User: The target is the flagellar biosynthesis protein FlgN, possibly just one domain of it.
Target sequence: MSPPLRQEFTQALADVQGEMRQGLEQLAQVLEAERAALDGGDIEALDRAGARKQALMQQLEQLDAERRLLAREQPQAPAGPDPDWTAIVQSLQHCHRLNQRNGGIVGQRLQLVRQALAVLTGADSDSGLYDRSGELHAGARSRPLAAA
Starting binder sequence: MKKKKKKKKKKKKSKKDKKKKKKLEKKLLKELFFLALAQANFFKIMIKFIKSILEYDDDDDDDDDDLYKTILESSEKMEEFEEEAEKVKKLLKE

In silico complex, binder last:
Amino acid sequence: MSPPLRQEFTQALADVQGEMRQGLEQLAQVLEAERAALDGGDIEALDRAGARKQALMQQLEQLDAERRLLAREQPQAPAGPDPDWTAIVQSLQHCHRLNQRNGGIVGQRLQLVRQALAVLTGADSDSGLYDRSGELHAGARSRPLAAA
Amino acid sequence: MKKKKKKKKKKKKSKKDKKKKKKLEKKLLKELFFLALAQANFFKIMIKFIKSILEYDDDDDDDDDDLYKTILESSEKMEEFEEEAEKVKKLLKE
């Protein structure tokens, strides 16, 4: 591989990693906005944060795929730790912790909603939508979820 | 006339309670769908990205065990939430 071409691949890899760091920083901001939407019960803000989170995750997955391709074109990769990659991993772990916090909030609300539905539908008939443990009855609906 | 008024008022209150109950149920189903979908979609996306990182940086690091546990728990939760979201989506489409 010629020196100018090797320099182009090294710069392209650095650029992709920079974009990944920016994406992870934006993801952390979206995860905080998601928490605020969950705390406030703001469905529209939650939906917007979820759509942005999904877009950022798709972008990060594509950037990671590009990074792997570029790294493969440089088979003499150093054996030591890469501080740029270490920072990316740390940022991902940070976003994972924020997401676990938000997931806990969502999980608690899901459990309450499931239990409320089980009581609401179970008190009406034997074929309630959810049982008392909050599990959805597959194929057990004997009457429509009515707007009547 | 007093008995008739009381019986009519009780019947009207019971019909009002049924309407309120059905409205609450629909609201809860909409929340359930959204929350389940948000959880499933996030866990699915994060699991794929974490697996990608682990396969690239599979070092013998002390943090490995915690990441491996997180992947397993997230995969199980993702499947559970995906199933629930799909079932609730079908109920909401009626």
Structures and binding effects alike are computed estimates here, and only experiments could confirm them.
First mutant: Phe42 to Pro. Phe42 sits in the binder's helix 1 and packs on target Lys53 and Asn99. Rate the substitution as positive, negative or null for affinity.

Expert: Negative, most likely. The starting design remains the incumbent, meaning the best design so far. The model gives no reliable placement for Pro42, so its contacts can't be described. A likely reason is that proline disrupts the middle of a helix and also removes the aromatic ring.

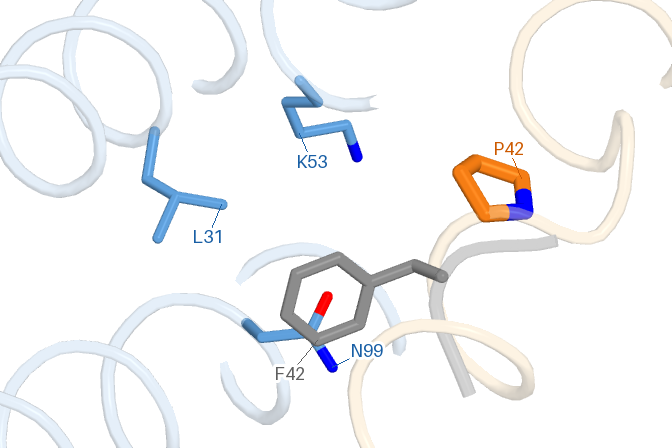
Phe42 to Pro, with the old side chain gray, the new one orange, and target Leu31, Lys53 and Asn99 blue. In every panel, a dashed line is a polar contact in that particular model; the discussion ignores those that don't recur across predictions.

User: Next, a double mutant of the incumbent: Phe42 to Thr with Glu84 to Asp. Glu84, in helix 2, forms a salt bridge with target Arg114. Quick question: does the pair make the binder bind better?

Expert: No, the prediction is that it binds worse, so the incumbent stays. Again the interface isn't modelled reliably enough to read new contacts. Thr42 is smaller and more polar than phenylalanine, and Asp84 keeps its charge on a shorter side chain. Either could hurt, and the pair doesn't say which does.

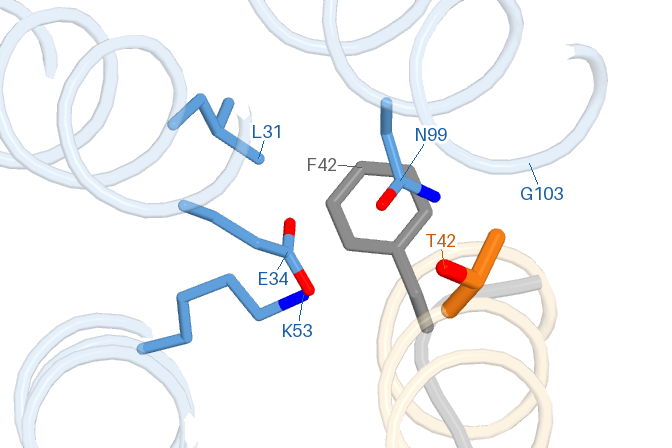
Phe42 to Thr, shown with target Leu31, Glu34, Lys53, Asn99 and Gly103.

User: Now Leu28 to Phe plus Phe43 to Lys, both in helix 1. Leu28 packs on target Val113 and Leu117, while Phe43 only grazes Asn99. Which way does binding move?

Expert: Sharply downward: binding is predicted to deteriorate by a large margin, and the incumbent is unchanged. There is no trustworthy pose for the mutant. Phe28 may be too bulky for its place, or Lys43 may put a charge where a nonpolar ring fits better. The two effects can't be separated here.

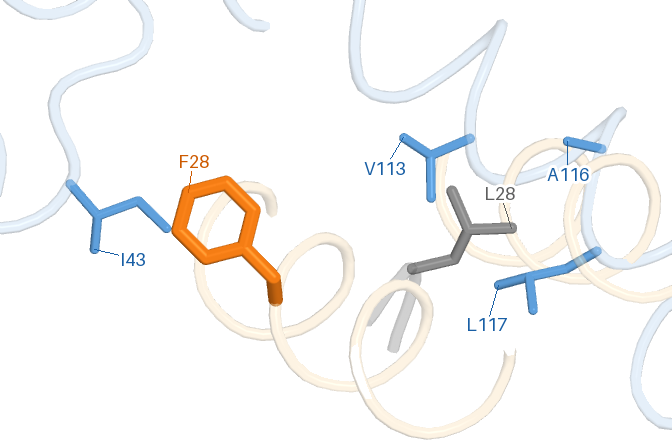
Leu28 to Phe, with the mutant laid onto the earlier design's pose and target Ile43, Val113, Ala116 and Leu117 drawn.

User: What does Lys23 to Ser do to binding? Lys23 is in helix 1 and has no lasting contact with the target.

Expert: It strongly strengthens predicted binding, and this mutant becomes the incumbent. Ser23 makes no steady target contact either, so the contacts don't explain the gain. The substitution does remove one positive charge from a very lysine-rich helix, but whether that matters is open.

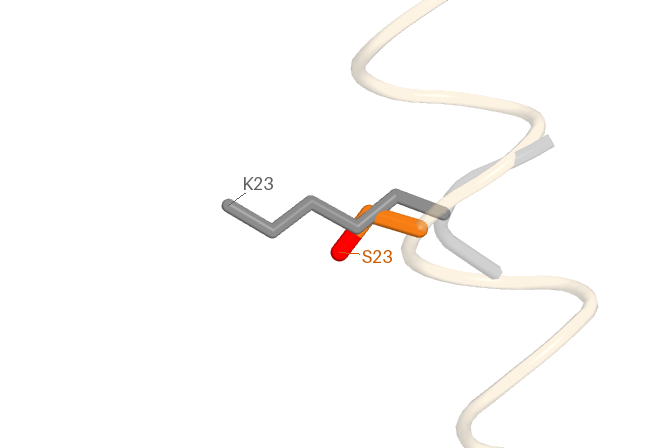
Lys23 to Ser, with the old binder laid onto the new pose and no target residue close enough to draw.

User: Back to position 42, this time Phe to Met. In the new incumbent, Phe42 packs on target Leu27, Lys53, Met57 and Asn99. Positive, negative or null for affinity?

Expert: Negative, most likely, and by a wide margin, so the incumbent holds. Met42 only brushes Lys53 and Asn99 and loses Leu27 and Met57. Methionine is nonpolar too, so greasiness alone seems not to be enough; the broad aromatic ring probably matters.

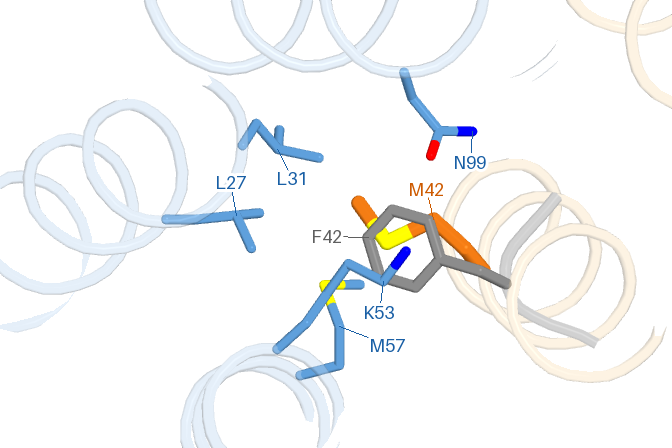
Phe42 to Met, shown with target Leu27, Leu31, Lys53, Met57 and Asn99.

User: Thr70 to Ala, in helix 2. Thr70 packs on target His96. Does this one bind better?

Expert: Yes, binding is predicted to go up, and Ala70 is carried forward. It still packs on His96. Elsewhere, binder Ser52 gains a hydrogen bond to Arg68, Asp63 packs on Val89, and the backbone of Glu73 hydrogen-bonds to Gln100. In exchange, Gln39 loses Gly103 and Met46 loses His96. Perhaps the smaller side chain lets the helices settle better.

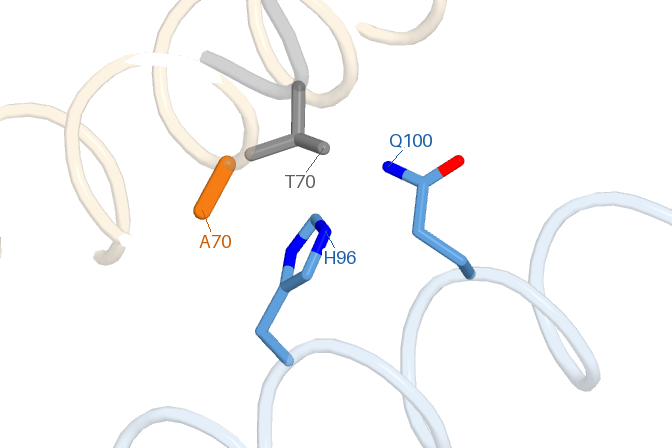
Thr70 to Ala, shown with target His96 and Gln100.

User: Then Leu35 to Phe together with Ala70 to Met. Leu35, in helix 1, packs on target Val106 and Leu110; Ala70 packs on His96. What is the direction of change?

Expert: Downward: the model expects weaker binding, and the incumbent stays. Phe35 now packs on Glu34, Leu46 and Val106 but loses Leu110, while Met70 reaches Gln93 as well as His96. The whole pose shifts: binder Leu28 loses Leu117, Leu32 loses Val113 and Gln39 loses Val106, despite new contacts elsewhere. Added bulk may push the binder out of place, though which residue is responsible is unclear.

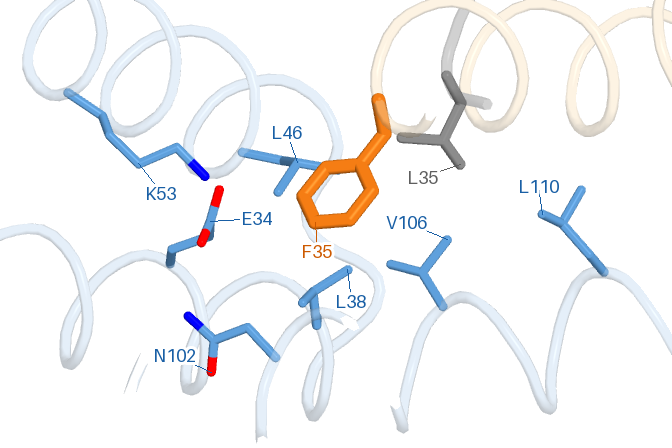
Leu35 to Phe, shown with target Glu34, Leu38, Leu46, Lys53, Asn102, Val106 and Leu110.

User: What does Leu32 to Ala with Tyr56 to Ser do to binding? Both are in helix 1. Leu32 packs on target Leu110 and Val113, and Tyr56 packs on Arg67.

Expert: It strengthens predicted binding, and both substitutions join the incumbent. Ala32 hardly meets Leu110 and Val113 any more. Ser56 hydrogen-bonds to Arg67 and Arg68 and packs on Trp85, and binder Glu31 gains a salt bridge with Arg109. These polar contacts may outweigh the lost packing, but neither substitution can claim the credit alone.

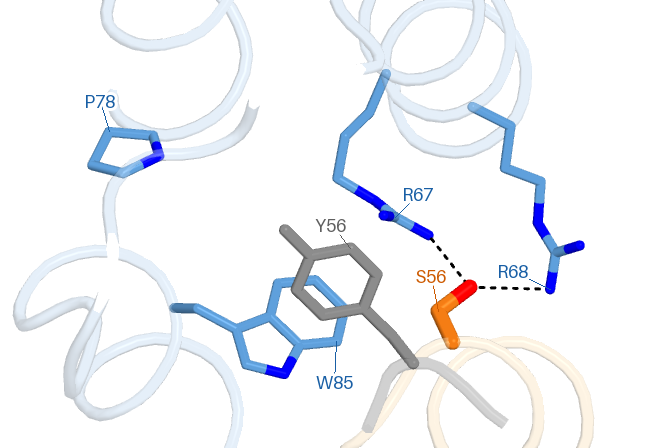
Tyr56 to Ser, shown with target Arg67, Arg68, Pro78 and Trp85.

User: Phe49 to Ile, in helix 1. Phe49 packs on target Met57, Leu60, Glu61 and Leu92. How do you rate it for affinity?

Expert: Negative, most likely, and strongly so; the incumbent is kept. Ile49 still packs on Leu60, Glu61 and Leu92 but loses Met57. Isoleucine is nonpolar but smaller and has no ring, so it probably fills this greasy site less well.

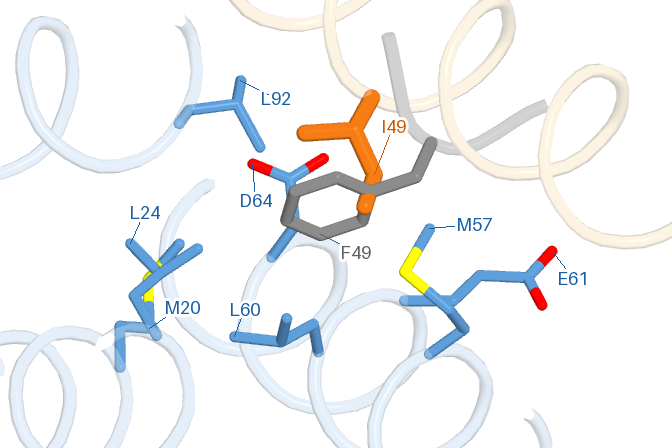
Phe49 to Ile, shown with target Met20, Leu24, Met57, Leu60, Glu61, Asp64 and Leu92.

User: Lys5 to Ala and Lys8 to Pro, near the start of helix 1. Neither lysine has a steady target contact. Does the pair help?

Expert: No, binding is predicted to stay about the same, so the incumbent stands. Ala5 and Pro8 don't hold on to the target either. That distance probably explains why even a proline is tolerated here.

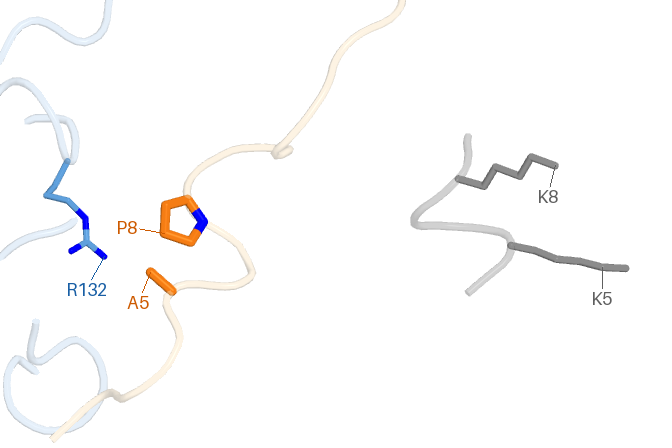
Lys5 to Ala and Lys8 to Pro, with the old binder laid onto the new pose and target Arg132 drawn.

User: Asp57 to Lys, in the loop after helix 1. Asp57 hydrogen-bonds to target Trp85 and packs on it. Which way does binding go?

Expert: No directional change is predicted, and the incumbent stays. Lys57 loses the hydrogen bond but still packs on Trp85, while binder Asp63 lets go of Val89. The packing may be enough to make up for the lost bond.

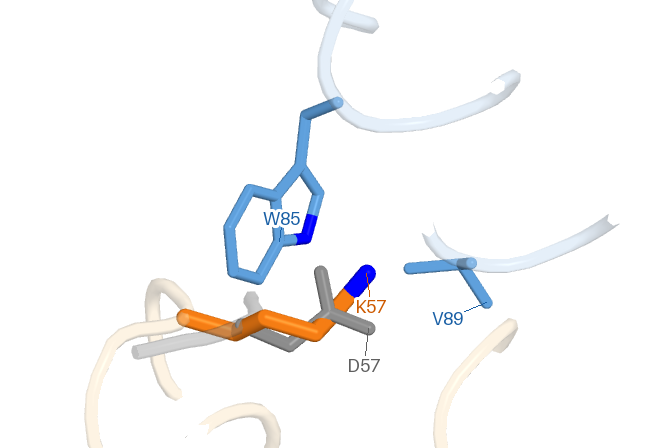
Asp57 to Lys, shown with target Trp85 and Val89.

User: What about Ser52 to Lys, in helix 1? Ser52 hydrogen-bonds to target Asp64 and Arg68, and its backbone also bonds to Arg68.

Expert: Nothing notable; predicted binding holds steady and the incumbent is unchanged. Lys52 gives up the side-chain hydrogen bonds but keeps the backbone one and packs on Arg68. Binder Lys48 gains a salt bridge with Glu61, and Leu35 packs on Arg109. Those gains may offset the losses.

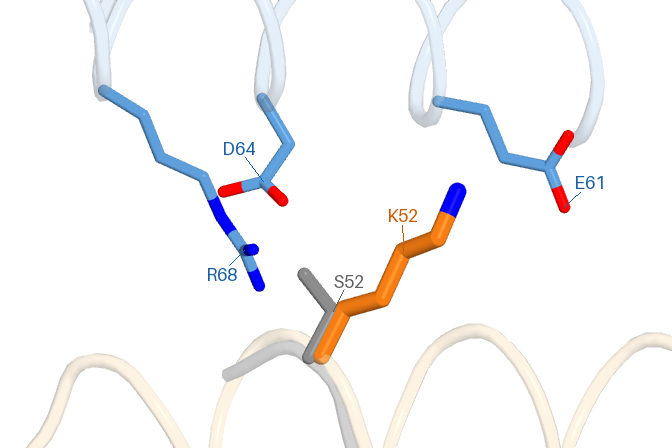
Ser52 to Lys, shown with target Glu61, Asp64 and Arg68.

User: Glu25 to Arg, in helix 1, reverses a charge. Glu25 packs on target Leu117. Positive, negative or null?

Expert: Null, most likely, with no change of incumbent. Arg25 packs on Leu117 just as Glu25 does. Leucine is uncharged, so the sign of the charge facing it probably matters little.

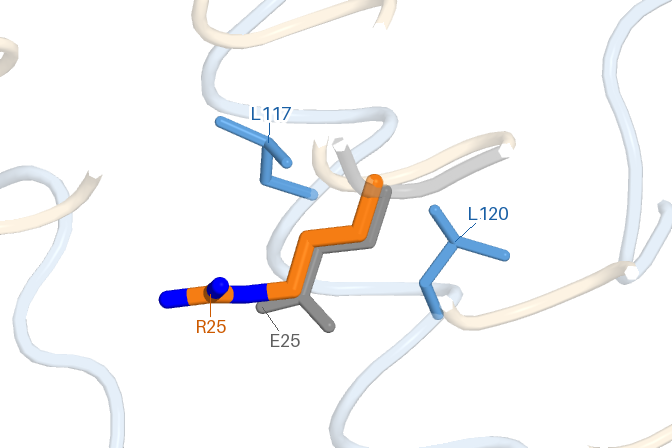
Glu25 to Arg, shown with target Leu117 and Leu120.

User: Now Ser52 to Lys again, combined with Asp57 to Leu. In the incumbent, Ser52 bonds to target Asp64 and Arg68, and Asp57 bonds to and packs on Trp85. Better binding?

Expert: No, the prediction is about the same, and the incumbent stays. Lys52 now sits near Arg68, like charge beside like, without its hydrogen bonds. Leu57 still packs on Trp85, which may soften the loss.

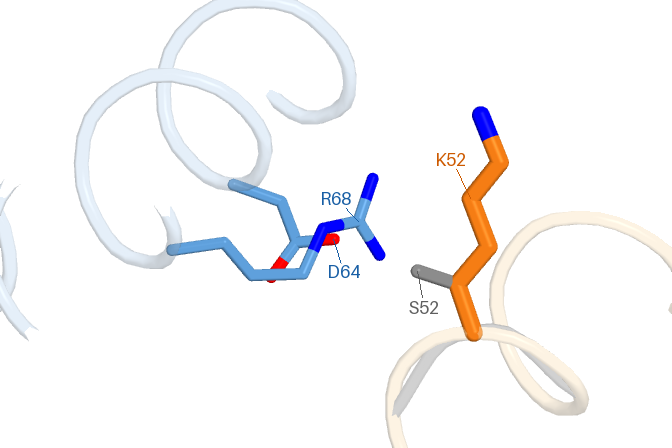
Ser52 to Lys in the double mutant, shown with target Asp64 and Arg68.

User: Asp66 to Asn with Lys87 to Glu, both in helix 2. Asp66 only skims target Gln93, and Lys87 has no steady contact. Any direction to the change?

Expert: None is predicted, so the incumbent holds. Asn66 still only skims Gln93, and Glu87 finds no steady partner. Binder Glu84 now packs on Leu110. With so little contact at either site, a flat result is unsurprising.

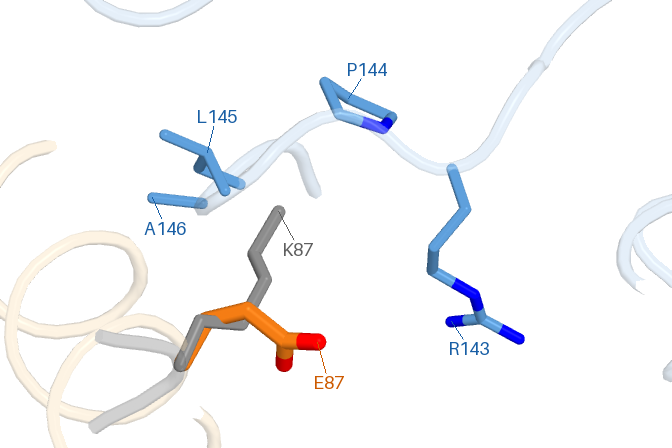
Lys87 to Glu, shown with target Arg143, Pro144, Leu145 and Ala146.

User: And what does Asp63 to Gln do? Asp63 is in helix 2 and packs on target Val89.

Expert: Nothing notable; binding is predicted to hold steady, and the incumbent remains. Gln63 keeps Val89 and adds Thr86, but binder Leu28 loses Val113. The small gain and loss may cancel.

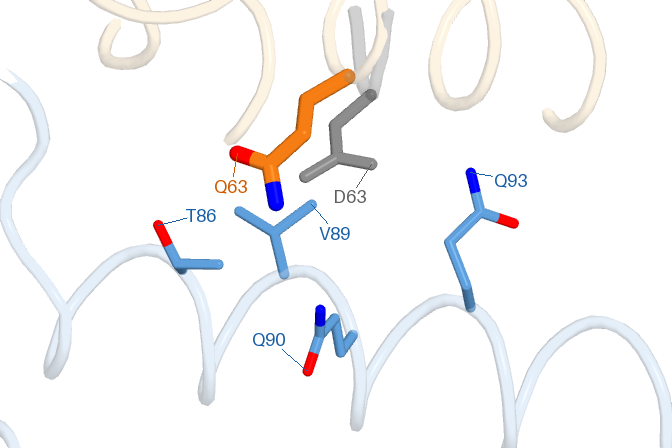
Asp63 to Gln, shown with target Thr86, Val89, Gln90 and Gln93.

User: Which design stands at the end?

Expert: The incumbent carrying Lys23 to Ser, Thr70 to Ala, Leu32 to Ala and Tyr56 to Ser. It is predicted to bind far better than the starting design.
Final binder sequence: MKKKKKKKKKKKKSKKDKKKKKSLEKKLLKEAFFLALAQANFFKIMIKFIKSILESDDDDDDDDDDLYKAILESSEKMEEFEEEAEKVKKLLKE

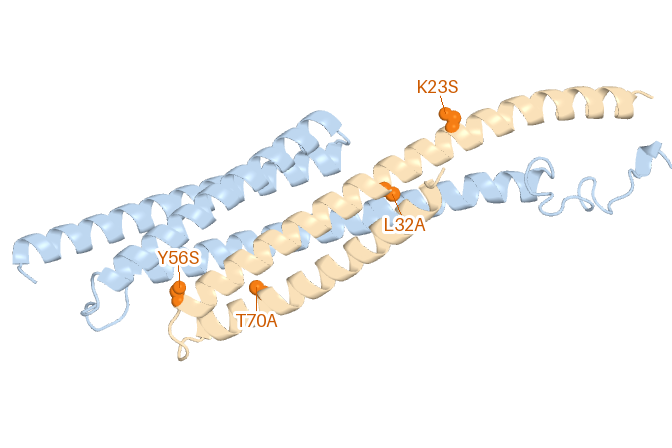
The whole final complex, with the target pale blue, the binder pale orange, and the side chains that differ from the start as orange spheres.

User: So what does this target want from a binder?

Expert: The predictions favor aromatic rings at two helix 1 positions. Phe42 packs on target Lys53, Met57 and Asn99, and Pro, Thr and Met all fare worse there, though Thr was tried only alongside another substitution. Phe49 packs on Met57, Leu60, Glu61 and Leu92, and Ile is much worse.

Further along the helix, Leu28, Leu29 and Leu35 cover the greasy stretch of Leu110, Val113 and Leu117. Keeping leucine at 28 and 35 looks prudent, since Phe at either site came with a loss, but always in a pair. The same doubt applies to replacing Phe43 with Lys.

Opposite charges suit the edges: Lys21 with Asp124, Glu31 with Arg109, Glu84 with Arg114. Small polar Ser56 can bond to Arg67 and Arg68, and small Ala70 suits His96; Met70 appears only in a losing pair.

Positions 25, 52, 57 and 63 touch the target yet tolerate the changes tried, so they offer freedom rather than clear gains. Away from the interface, Ser23 is strongly favored for reasons the contacts don't show, while changing Lys5 and Lys8 does nothing notable, so removing lysines isn't a general rule. Above all, avoid proline in the middle of the binding helix and the loss of either key ring.